# A Minibinder Against the Strand Edge and Helical Face of UbiE

An exposed strand beside a helical surface poses two chemical problems at once: its backbone needs precisely placed hydrogen-bond partners, while the neighbouring mixture of greasy and polar side chains needs a complementary cover. The site studied here was of this kind, on the ubiquinone/menaquinone biosynthesis C-methylase UbiE from Bacillota, possibly a single domain of it.

Target sequence: MKLFKQIPLYRYLALCNESKNLEKKVLDCGAGGETPPLSLFYSYGYSTTGIDIDLSQVEKANQFGLQRGQNLNIQQGNMMSLEFEDESFSFVYSYNSIFHMMKDQVERAFLEMKRVTSKKGLIFVNFLTTNDFRVGEGKSYVLSIR

Starting binder, 85 residues: MVYNFYINDGEIVFVKPLKKKHKKLIKILLKFVKKFFKKVDDYEKVEEELEKEIKELQKEENLTQSEVFLLMYEVLQEFENELSQ

Predicted structure:
């Protein structure tokens, strides 16, 4: 049962809001679906962009925005090879979008997210794992966060 | 299990703790959410109504916008945790 879709993103949004010297530009990697979290960011004044590999999910998400007068700017794309310039976004996140990816795919995706995030920008990601994650120890099957 | 990471310049960052300062507000708002959910049974409406309630408290409690977001997080997370038990 999916209770609340965007709880962890409120913490992320709090961090983003504290970054007063950064443009309010956010990228959602895996942005498709019937209730896109980008709508929350848009409602708080962020310039939104999103990508999803599945065109039908892209269409659903943009339709959700249009029904609310929101231009979410979600397009088809591959998070392992983002078609954006280096440091184009202040805030980049991937929420519930990498659970099925293999380790090397997750590494590629994270490197691309890091590439398009501006200096001092913020990244949010979440992972599904059956093992403990240990930051800084290099023992987790979940990748280095560097 | 789902892990959430907040990363700045390649390092994991921690959100400033809210609970100690606003513990009483979290309890009050959690009771509000539980009552509202019993009547409405709609998670999206619970989220919307909670946001509305916190914004009304914002001026009275001198809440920053970031504190509003953290209250949303804390109350919804606690409510969801209770429903999962």
């Amino acid at each position: 049962m999916k209770l609340f879709k965007q709880i962890p993103l409120y913490r992320y949004l709090a961090l983003c809001n504290e970054s007063k010297n950064l443009e309010k530009k956010v990228l959602d990697c895996g942005a498709g679906g019937e209730t896109p979290p980008l709508s929350l960011f848009y409602s708080y004044g962020y310039s939104t962009t999103g990508i999803d590999i599945d065109l039908s999910q892209v269409e659903k998400a943009n339709q959700f925005g249009l029904q609310r007068g929101q231009n979410l700017n979600i397009q088809q794309g591959n998070m392992m090879s983002l078609e954006f310039e280096d440091e184009s976004f202040s805030f980049v996140y991937s929420y519930n979008s990498i659970f099925h990816m293999m380790k090397d795919q997750v590494e590629r995706a994270f490197l691309e997210m890091k590439r398009v995030t501006s200096k001092k920008g913020l990244i949010f990601v979440n992972f599904l794992t059956t093992n403990d994650f240990r930051v800084g120890e290099g023992k987790s099957y979940v990748l280095s966060i560097r | 299990m789902v892990y959430n990471f907040y990363i700045n310049d390649g390092e994991i960052v921690f959100v400033k703790p809210l609970k100690k300062k606003h513990k009483k507000l979290i309890k009050i708002l959690l009771k509000f959410v539980k009552k509202f959910f019993k009547k409405v049974d709609d998670y999206e409406k619970v989220e919307e109504e909670l946001e509305k309630e916190i914004k009304e408290l914002q001026k009275e409690e001198n809440l920053t916008q970031s504190e509003v977001f953290l209250l949303m997080y804390e109350v919804l997370q606690e409510f969801e945790n209770e429903l999962s038990q």

All structures and binding effects were evaluated in silico, and none was measured.

The binder's first strand paired with target residues I123 to F127, while its second and third helices covered the target's N-terminal loop and the helix following it. Each mutant was compared with the parent sequence, meaning the best design up to that point, and its swaps were kept only if it improved on that parent. Below, binder residues are given by position, and names such as F4 refer to the target.

## The helices and the paired strand

The first mutant combined Y to R at position 43 with F to Y at position 79, and gave a large predicted loss. The original rings, on the second and third helices respectively, both lay against target F4, with position 43 also touching L3. Adding a charge and a hydroxyl may have disturbed this hydrophobic cluster, but the mutant could not be placed reliably enough to tell.

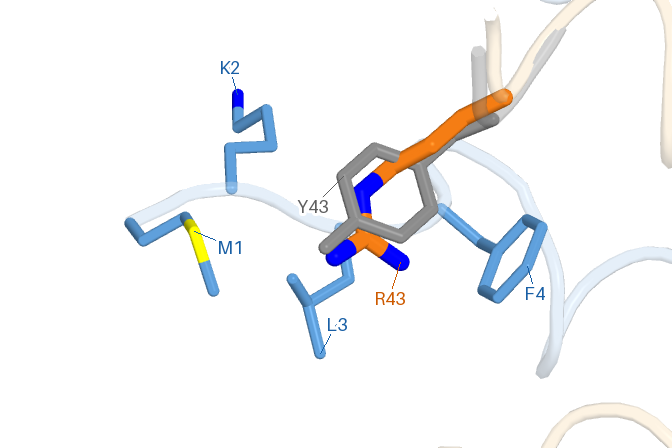
Y to R at position 43, overlaid on the parent's pose near target L3 and F4, with the old side chain gray, the new one orange and target residues blue. Each close-up shows one of several predicted models, with close polar atoms joined by dashes; some don't hold up in repeat predictions, and the text doesn't count them.

F to Y at position 5, together with Y to P at position 43, left predicted binding essentially unchanged. The strand tyrosine kept the backbone bond to V125 and the contact with F127, trading side-chain contact with V125 for V142. Proline still met L3 and F4, suggesting that position 43 did not require an aromatic ring. The starting design remained the parent sequence.

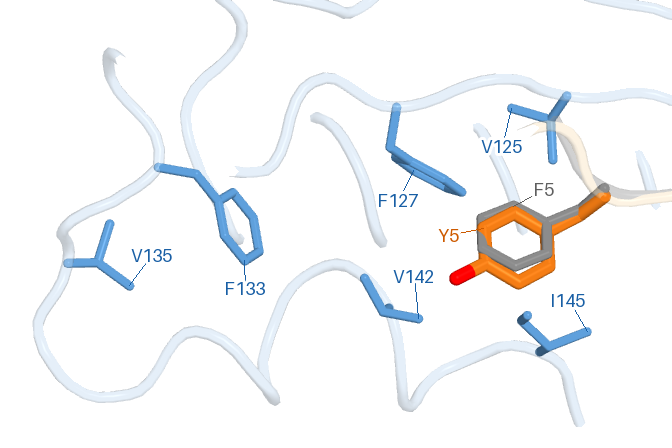
F to Y at position 5, with target V125, F127 and V142.

L to I at position 70 and F to Y at position 79, both on the third helix, were predicted to impair binding severely. The leucine had rested against R11 and A14, and no trustworthy pose emerged to show what isoleucine did there. The recurrence of tyrosine at position 79 made it a suspect, although it had not been tested alone.

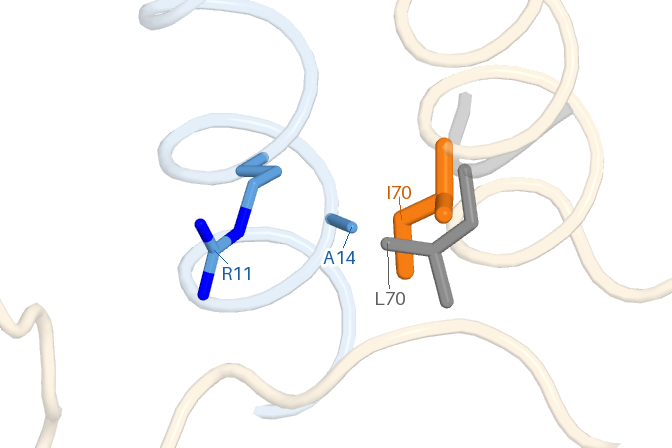
L to I at position 70, overlaid on the parent's pose beside target R11 and A14.

Pairing F to Y at position 5 with Y to F at position 6 produced a predicted gain. Position 5 retained its hold on V125 and F127. Position 6 gave up a hydrogen bond to the P8 backbone but stayed nestled among R11, Y12, L15 and F124, a largely nonpolar setting that plausibly suited a ring without a hydroxyl. Both strand swaps entered the parent sequence.

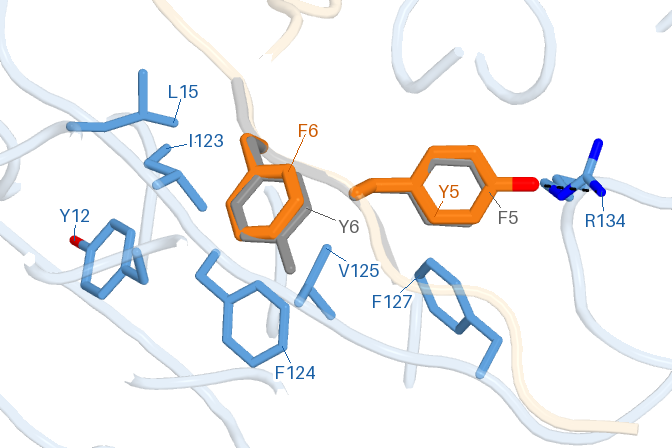
F to Y at position 5 and Y to F at position 6, with target Y12, L15, F124, V125 and F127.

## The strand's ends and the helical core

M to G at position 1 with N to Y at position 8 was predicted to impair binding. Glycine still bonded to T129 and added a backbone bond to D132. In the loop after the strand, however, asparagine had bonded to the K120 and G121 backbone, whereas tyrosine found no stable partner. Position 9 also lost its bond to K120, so a loosened loop may explain the result.

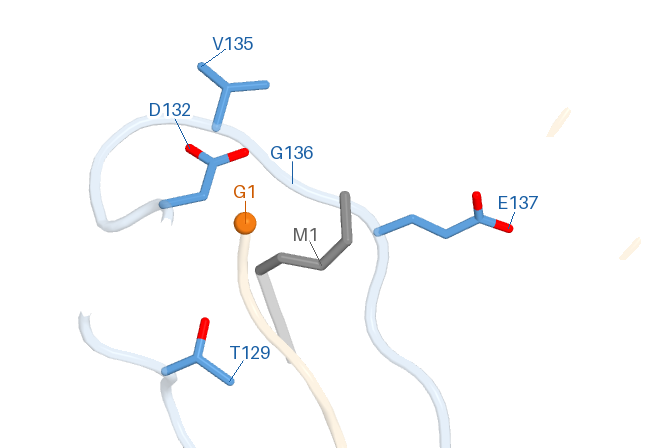
M to G at position 1, with target T129 and D132.

Y to V at position 5 and E to D at position 47 brought a predicted loss. Valine preserved the strand pairing and touched F127 and V142. On the second helix, glutamate had hydrogen-bonded to Y10, but aspartate, one carbon shorter, met only F4 and seemingly lacked the reach. Positions 55 and 65 also lost contact with target Y44.

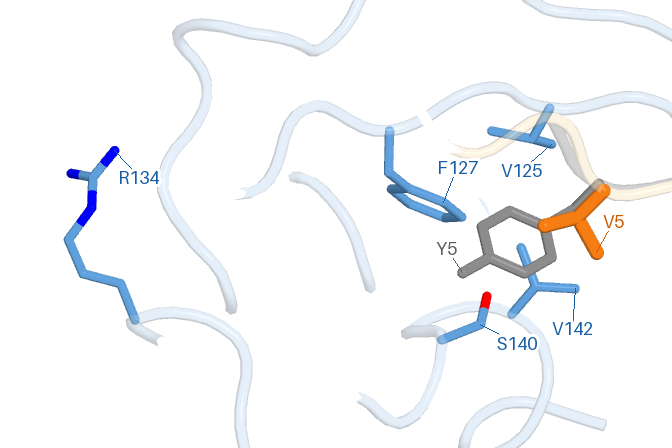
Y to V at position 5, with target V125, F127 and V142.

The mutant carrying M to S at position 1 and F to H at position 79 showed a large predicted loss. Its pose was too uncertain to interpret. Methionine had bonded to T129 through its backbone, which serine could also do, so suspicion fell more on placing a polar ring against F4.

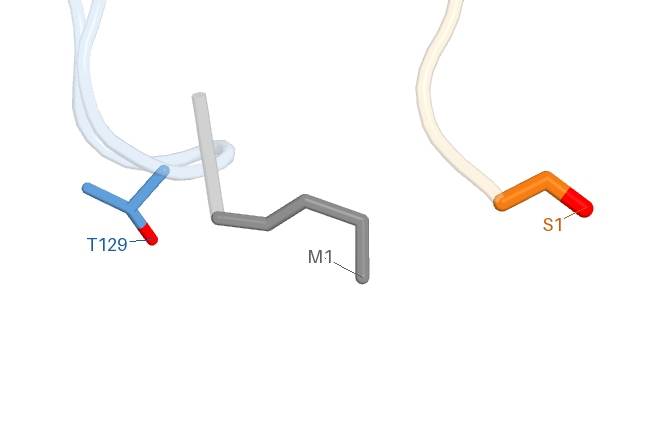
M to S at position 1, overlaid on the parent's pose beside target T129.

M to A at position 1, combined with L to W at position 76, was predicted to impair binding sharply. Alanine kept the backbone bond to T129. The third-helix leucine had fitted among F4, I7 and Y10, whereas tryptophan touched only I7, and contacts at positions 46, 55 and 66 disappeared. The indole was probably too bulky for this recess.

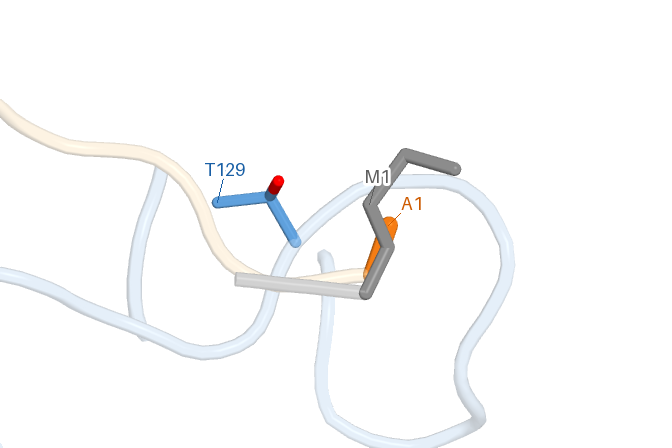
M to A at position 1, with target T129.

M to A at position 1 with Y to P at position 43 was predicted to improve binding. Alanine again held T129, and proline lay against L3 and F4, while position 37 on the first helix gained contact with L3. Proline is often comfortable at the start of a helix, and its compactness may have made room around L3, although neither swap could be credited separately. This mutant became the parent sequence.

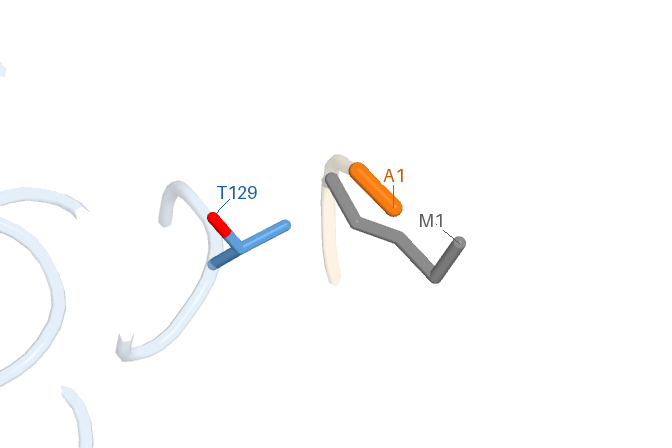
M to A at position 1, next to target T129.

## The face covering the target's N-terminal loop and helix

E to W at position 47 and L to Y at position 83 resulted in a large predicted loss. Tryptophan kept a hydrogen bond to Y10 and added contact with F4, and tyrosine, near the end of the third helix, still touched L3. Yet position 37 lost L3, and position 84 lost its bond to the backbone of target M1. Crowding was possible, but the contacts hardly accounted for the size of the effect.

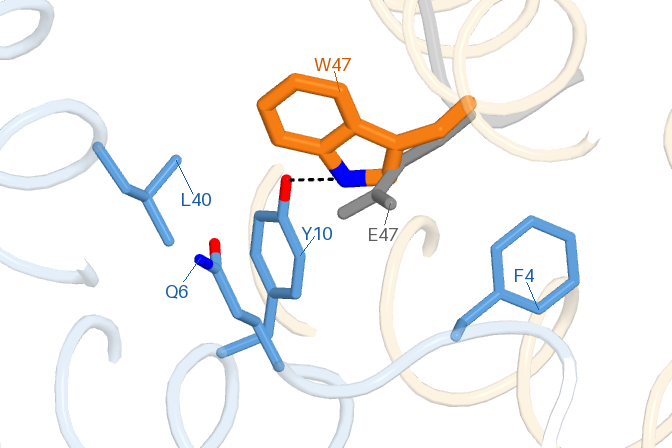
E to W at position 47, with target F4, Q6 and Y10.

A mutant with K to H at position 55 and E to V at position 80 was predicted to impair binding. The second-helix lysine had only grazed Y44, and histidine made no lasting contact. The third-helix glutamate had bonded to the L3 and F4 backbone, which valine's side chain cannot do. Valine kept only its contacts with F4 and I7, and positions 37 and 83 lost L3, suggesting a less secure hold on the target's loop.

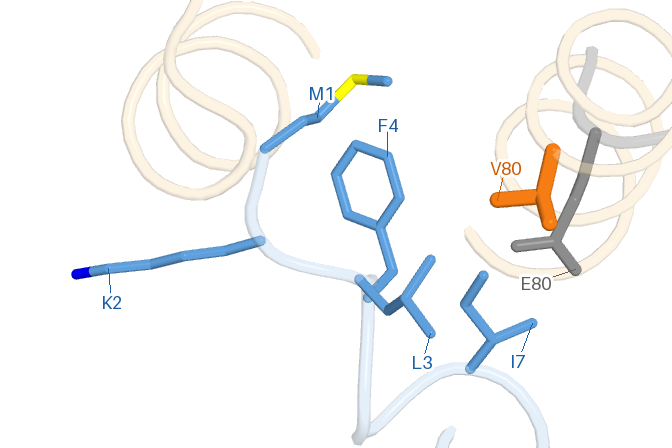
E to V at position 80, with target M1 to F4 and I7.

Q to L at position 77 plus E to I at position 80 gave a predicted loss. Leucine, on the third helix, scarcely reached I7, against which glutamine had rested. Isoleucine touched M1 and F4 without the backbone bonds, and the same two L3 contacts vanished. Position 80 thus appeared to need a polar tip despite its greasy neighbours.

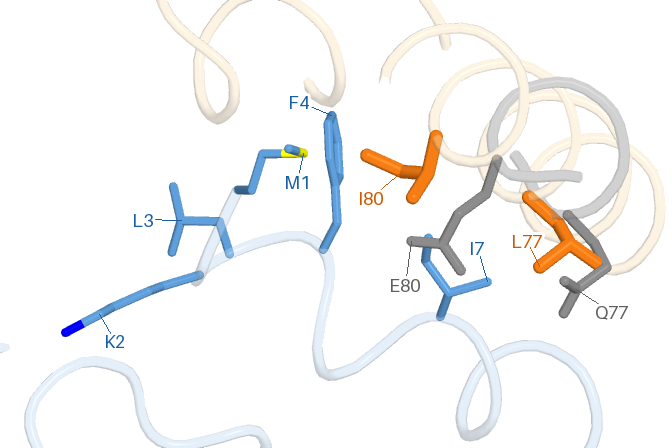
Q to L at position 77 and E to I at position 80, with target L3, F4 and I7.

D to P at position 9 and Q to P at position 65 led to a large predicted loss. The loop proline dropped aspartate's bond to the K120 backbone, while the proline at the start of the third helix kept N17 but lost Y44. The binder shifted, breaking the strand bond between position 3 and F127. Either proline could have imposed an unsuitable backbone shape.

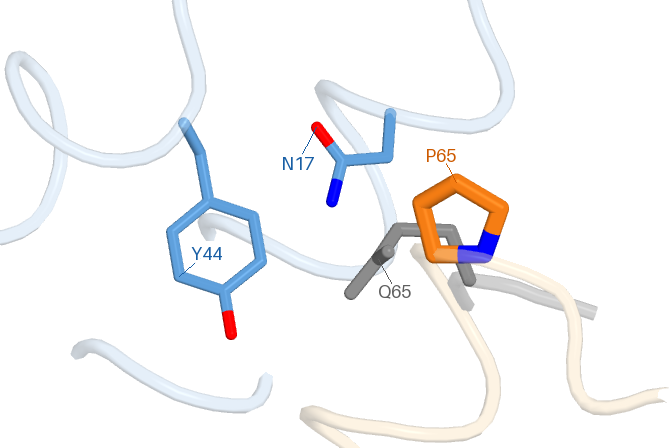
Q to P at position 65, with target N17 and Y44.

F to P at position 14, with Y to W at position 73, was predicted to impair binding greatly. Loop position 14 had no persistent target contact before or after, and tryptophan met I7 and R11 from the third helix as tyrosine had. Position 9 lost its bond to K120, but the contacts otherwise left the result unexplained.

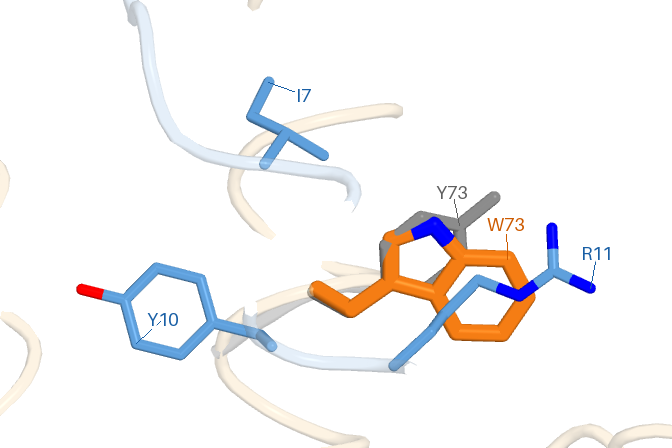
Y to W at position 73, with target I7, Y10 and R11.

Combining F to Y at position 6 with E to Q at position 80 yielded a predicted loss. The restored tyrosine had the same neighbours as phenylalanine but did not regain the bond to P8, possibly leaving its hydroxyl unsatisfied. Glutamine retained the backbone bonds to L3 and F4, though it no longer touched M1.

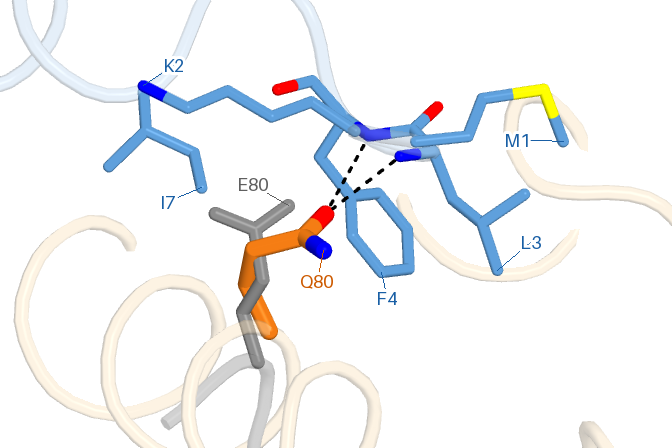
E to Q at position 80, with target K2, L3, F4 and I7.

## The strand register and adjoining loops

N to L at position 4 and M to L at position 72 were predicted to impair binding. Position 72, on the third helix, still touched Y10. In the strand, asparagine had lain against F124, but leucine took up the backbone bond to V125, and position 2 replaced position 3 opposite F127. The pairing had apparently slipped by one residue, perhaps drawn by leucine's hydrophobic contact with V125 and F127.

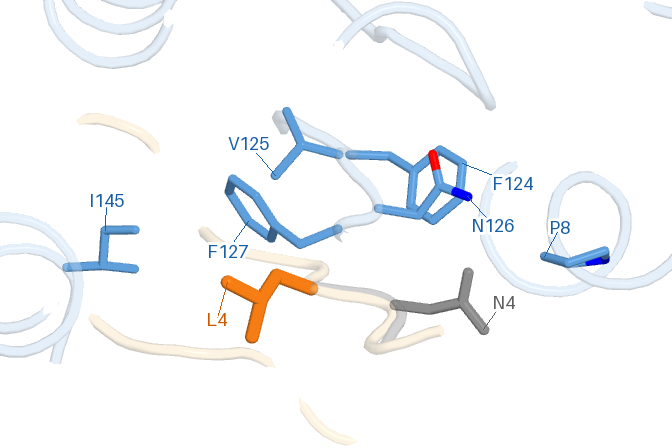
N to L at position 4, with target F124, V125 and F127.

With I to A at position 7 and M to I at position 72, the outcome was a predicted loss. Position 72 kept Y10. The strand isoleucine had leaned on F110 and paired with the I123 backbone, whereas alanine did neither, and the binder moved. A sizeable hydrophobic side chain probably helped anchor this end of the strand.

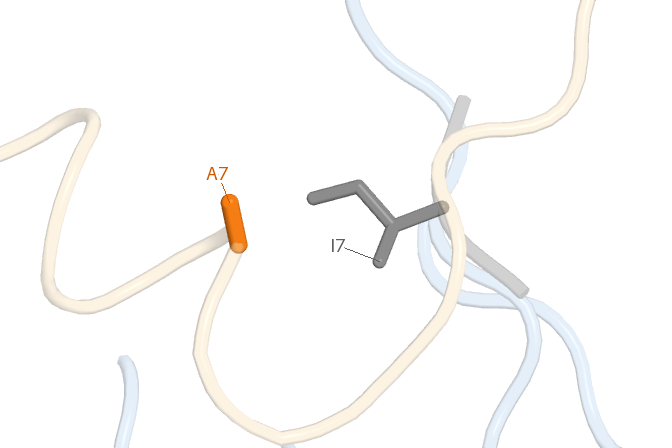
I to A at position 7, with the old binder overlaid on the new pose and no target residue near enough to draw.

N to R at position 8, alongside E to Q at position 80, delivered a predicted gain. Arginine gave up asparagine's bond to G121 but kept the K120 backbone bond and the L122 contact, and reached S19 for a new hydrogen bond. Glutamine bonded to the backbone of M1 as well as L3 and F4. Elsewhere, position 4 bonded to N126 and position 44 formed a salt bridge with R68. Since this glutamine had also appeared in a losing mutant, its benefit alone remained uncertain. Both swaps joined the parent sequence.

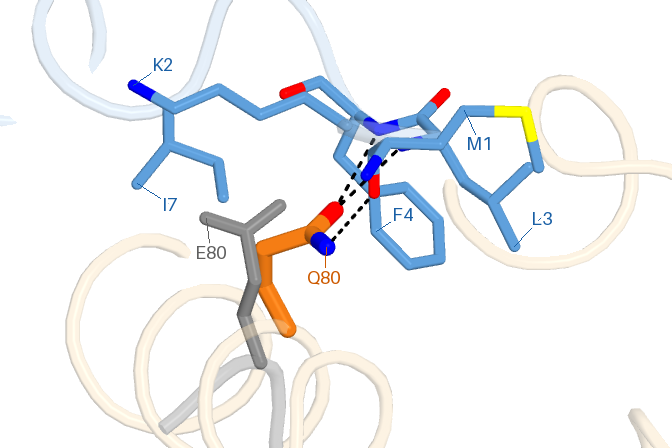
E to Q at position 80, beside target M1, L3 and F4.

Y to W at position 5 and V to M at position 15 were predicted to impair binding. Tryptophan kept V125 and F127 and added V142, while methionine, in a loop, retained L15 but lost valine's contact with R11. The N126 bond and R68 salt bridge also disappeared, so the larger side chains may have disturbed the wider fit.

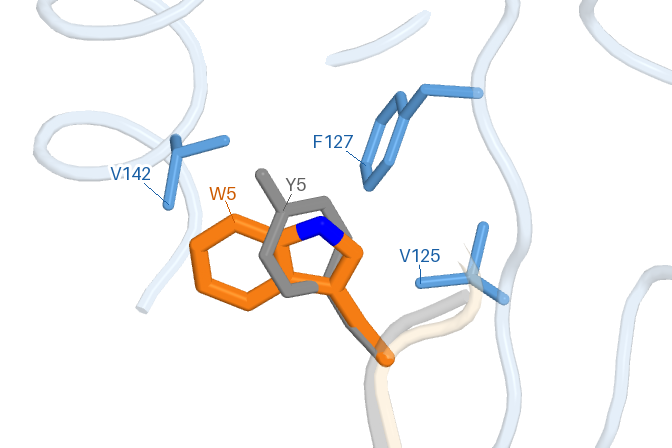
Y to W at position 5, with target V125, F127 and V142.

## What the target wants from a binder

The best design carried A at position 1, Y at 5, F at 6, R at 8, P at 43 and Q at 80. Its interface was modelled with confidence, and it showed a large predicted gain over the start.

Final binder: AVYNYFIRDGEIVFVKPLKKKHKKLIKILLKFVKKFFKKVDDPEKVEEELEKEIKELQKEENLTQSEVFLLMYEVLQEFQNELSQ

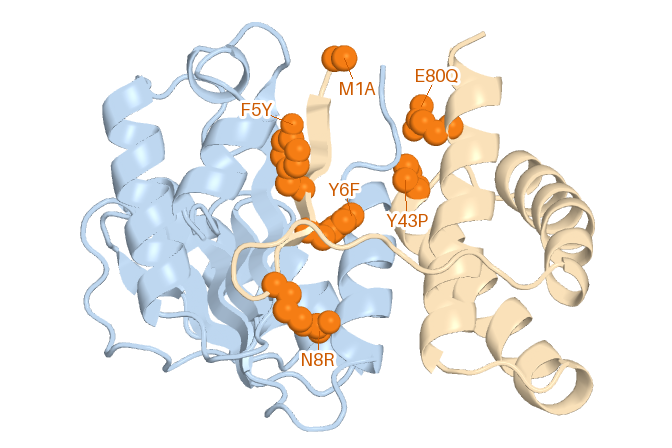
The final complex, with the target pale blue, the binder pale orange and side chains that differ from the start as orange spheres.

Because swaps came in pairs, preferences at individual positions remained inferences. The predictions favored a strand held in register, with positions 1, 3, 5 and 7 bonded to the backbone of target T129, F127, V125 and I123. Alanine sufficed at position 1. The strand fared best with asparagine at 4, tyrosine at 5, phenylalanine at 6 and isoleucine at 7, followed by hydrogen-bonding side chains at 8 and 9 for the K120 loop.

On the helices, the predictions favored a close hydrophobic fit around target L3, F4, I7 and Y10, with proline at 43, leucine at 76 and 83, and phenylalanine at 79. Glutamate at 47 reached Y10, and glutamine or glutamate at 80 held the target's N-terminal backbone. Serine at 66 and phenylalanine at 69, never varied, secured the region around A14 and N17. The changes to avoid, on these predictions, were bulkier rings at 47, 73, 76 and 83, polar rings at 79, purely hydrophobic side chains at 4 and 80, a small residue at 7, and prolines at 9, 14 and 65.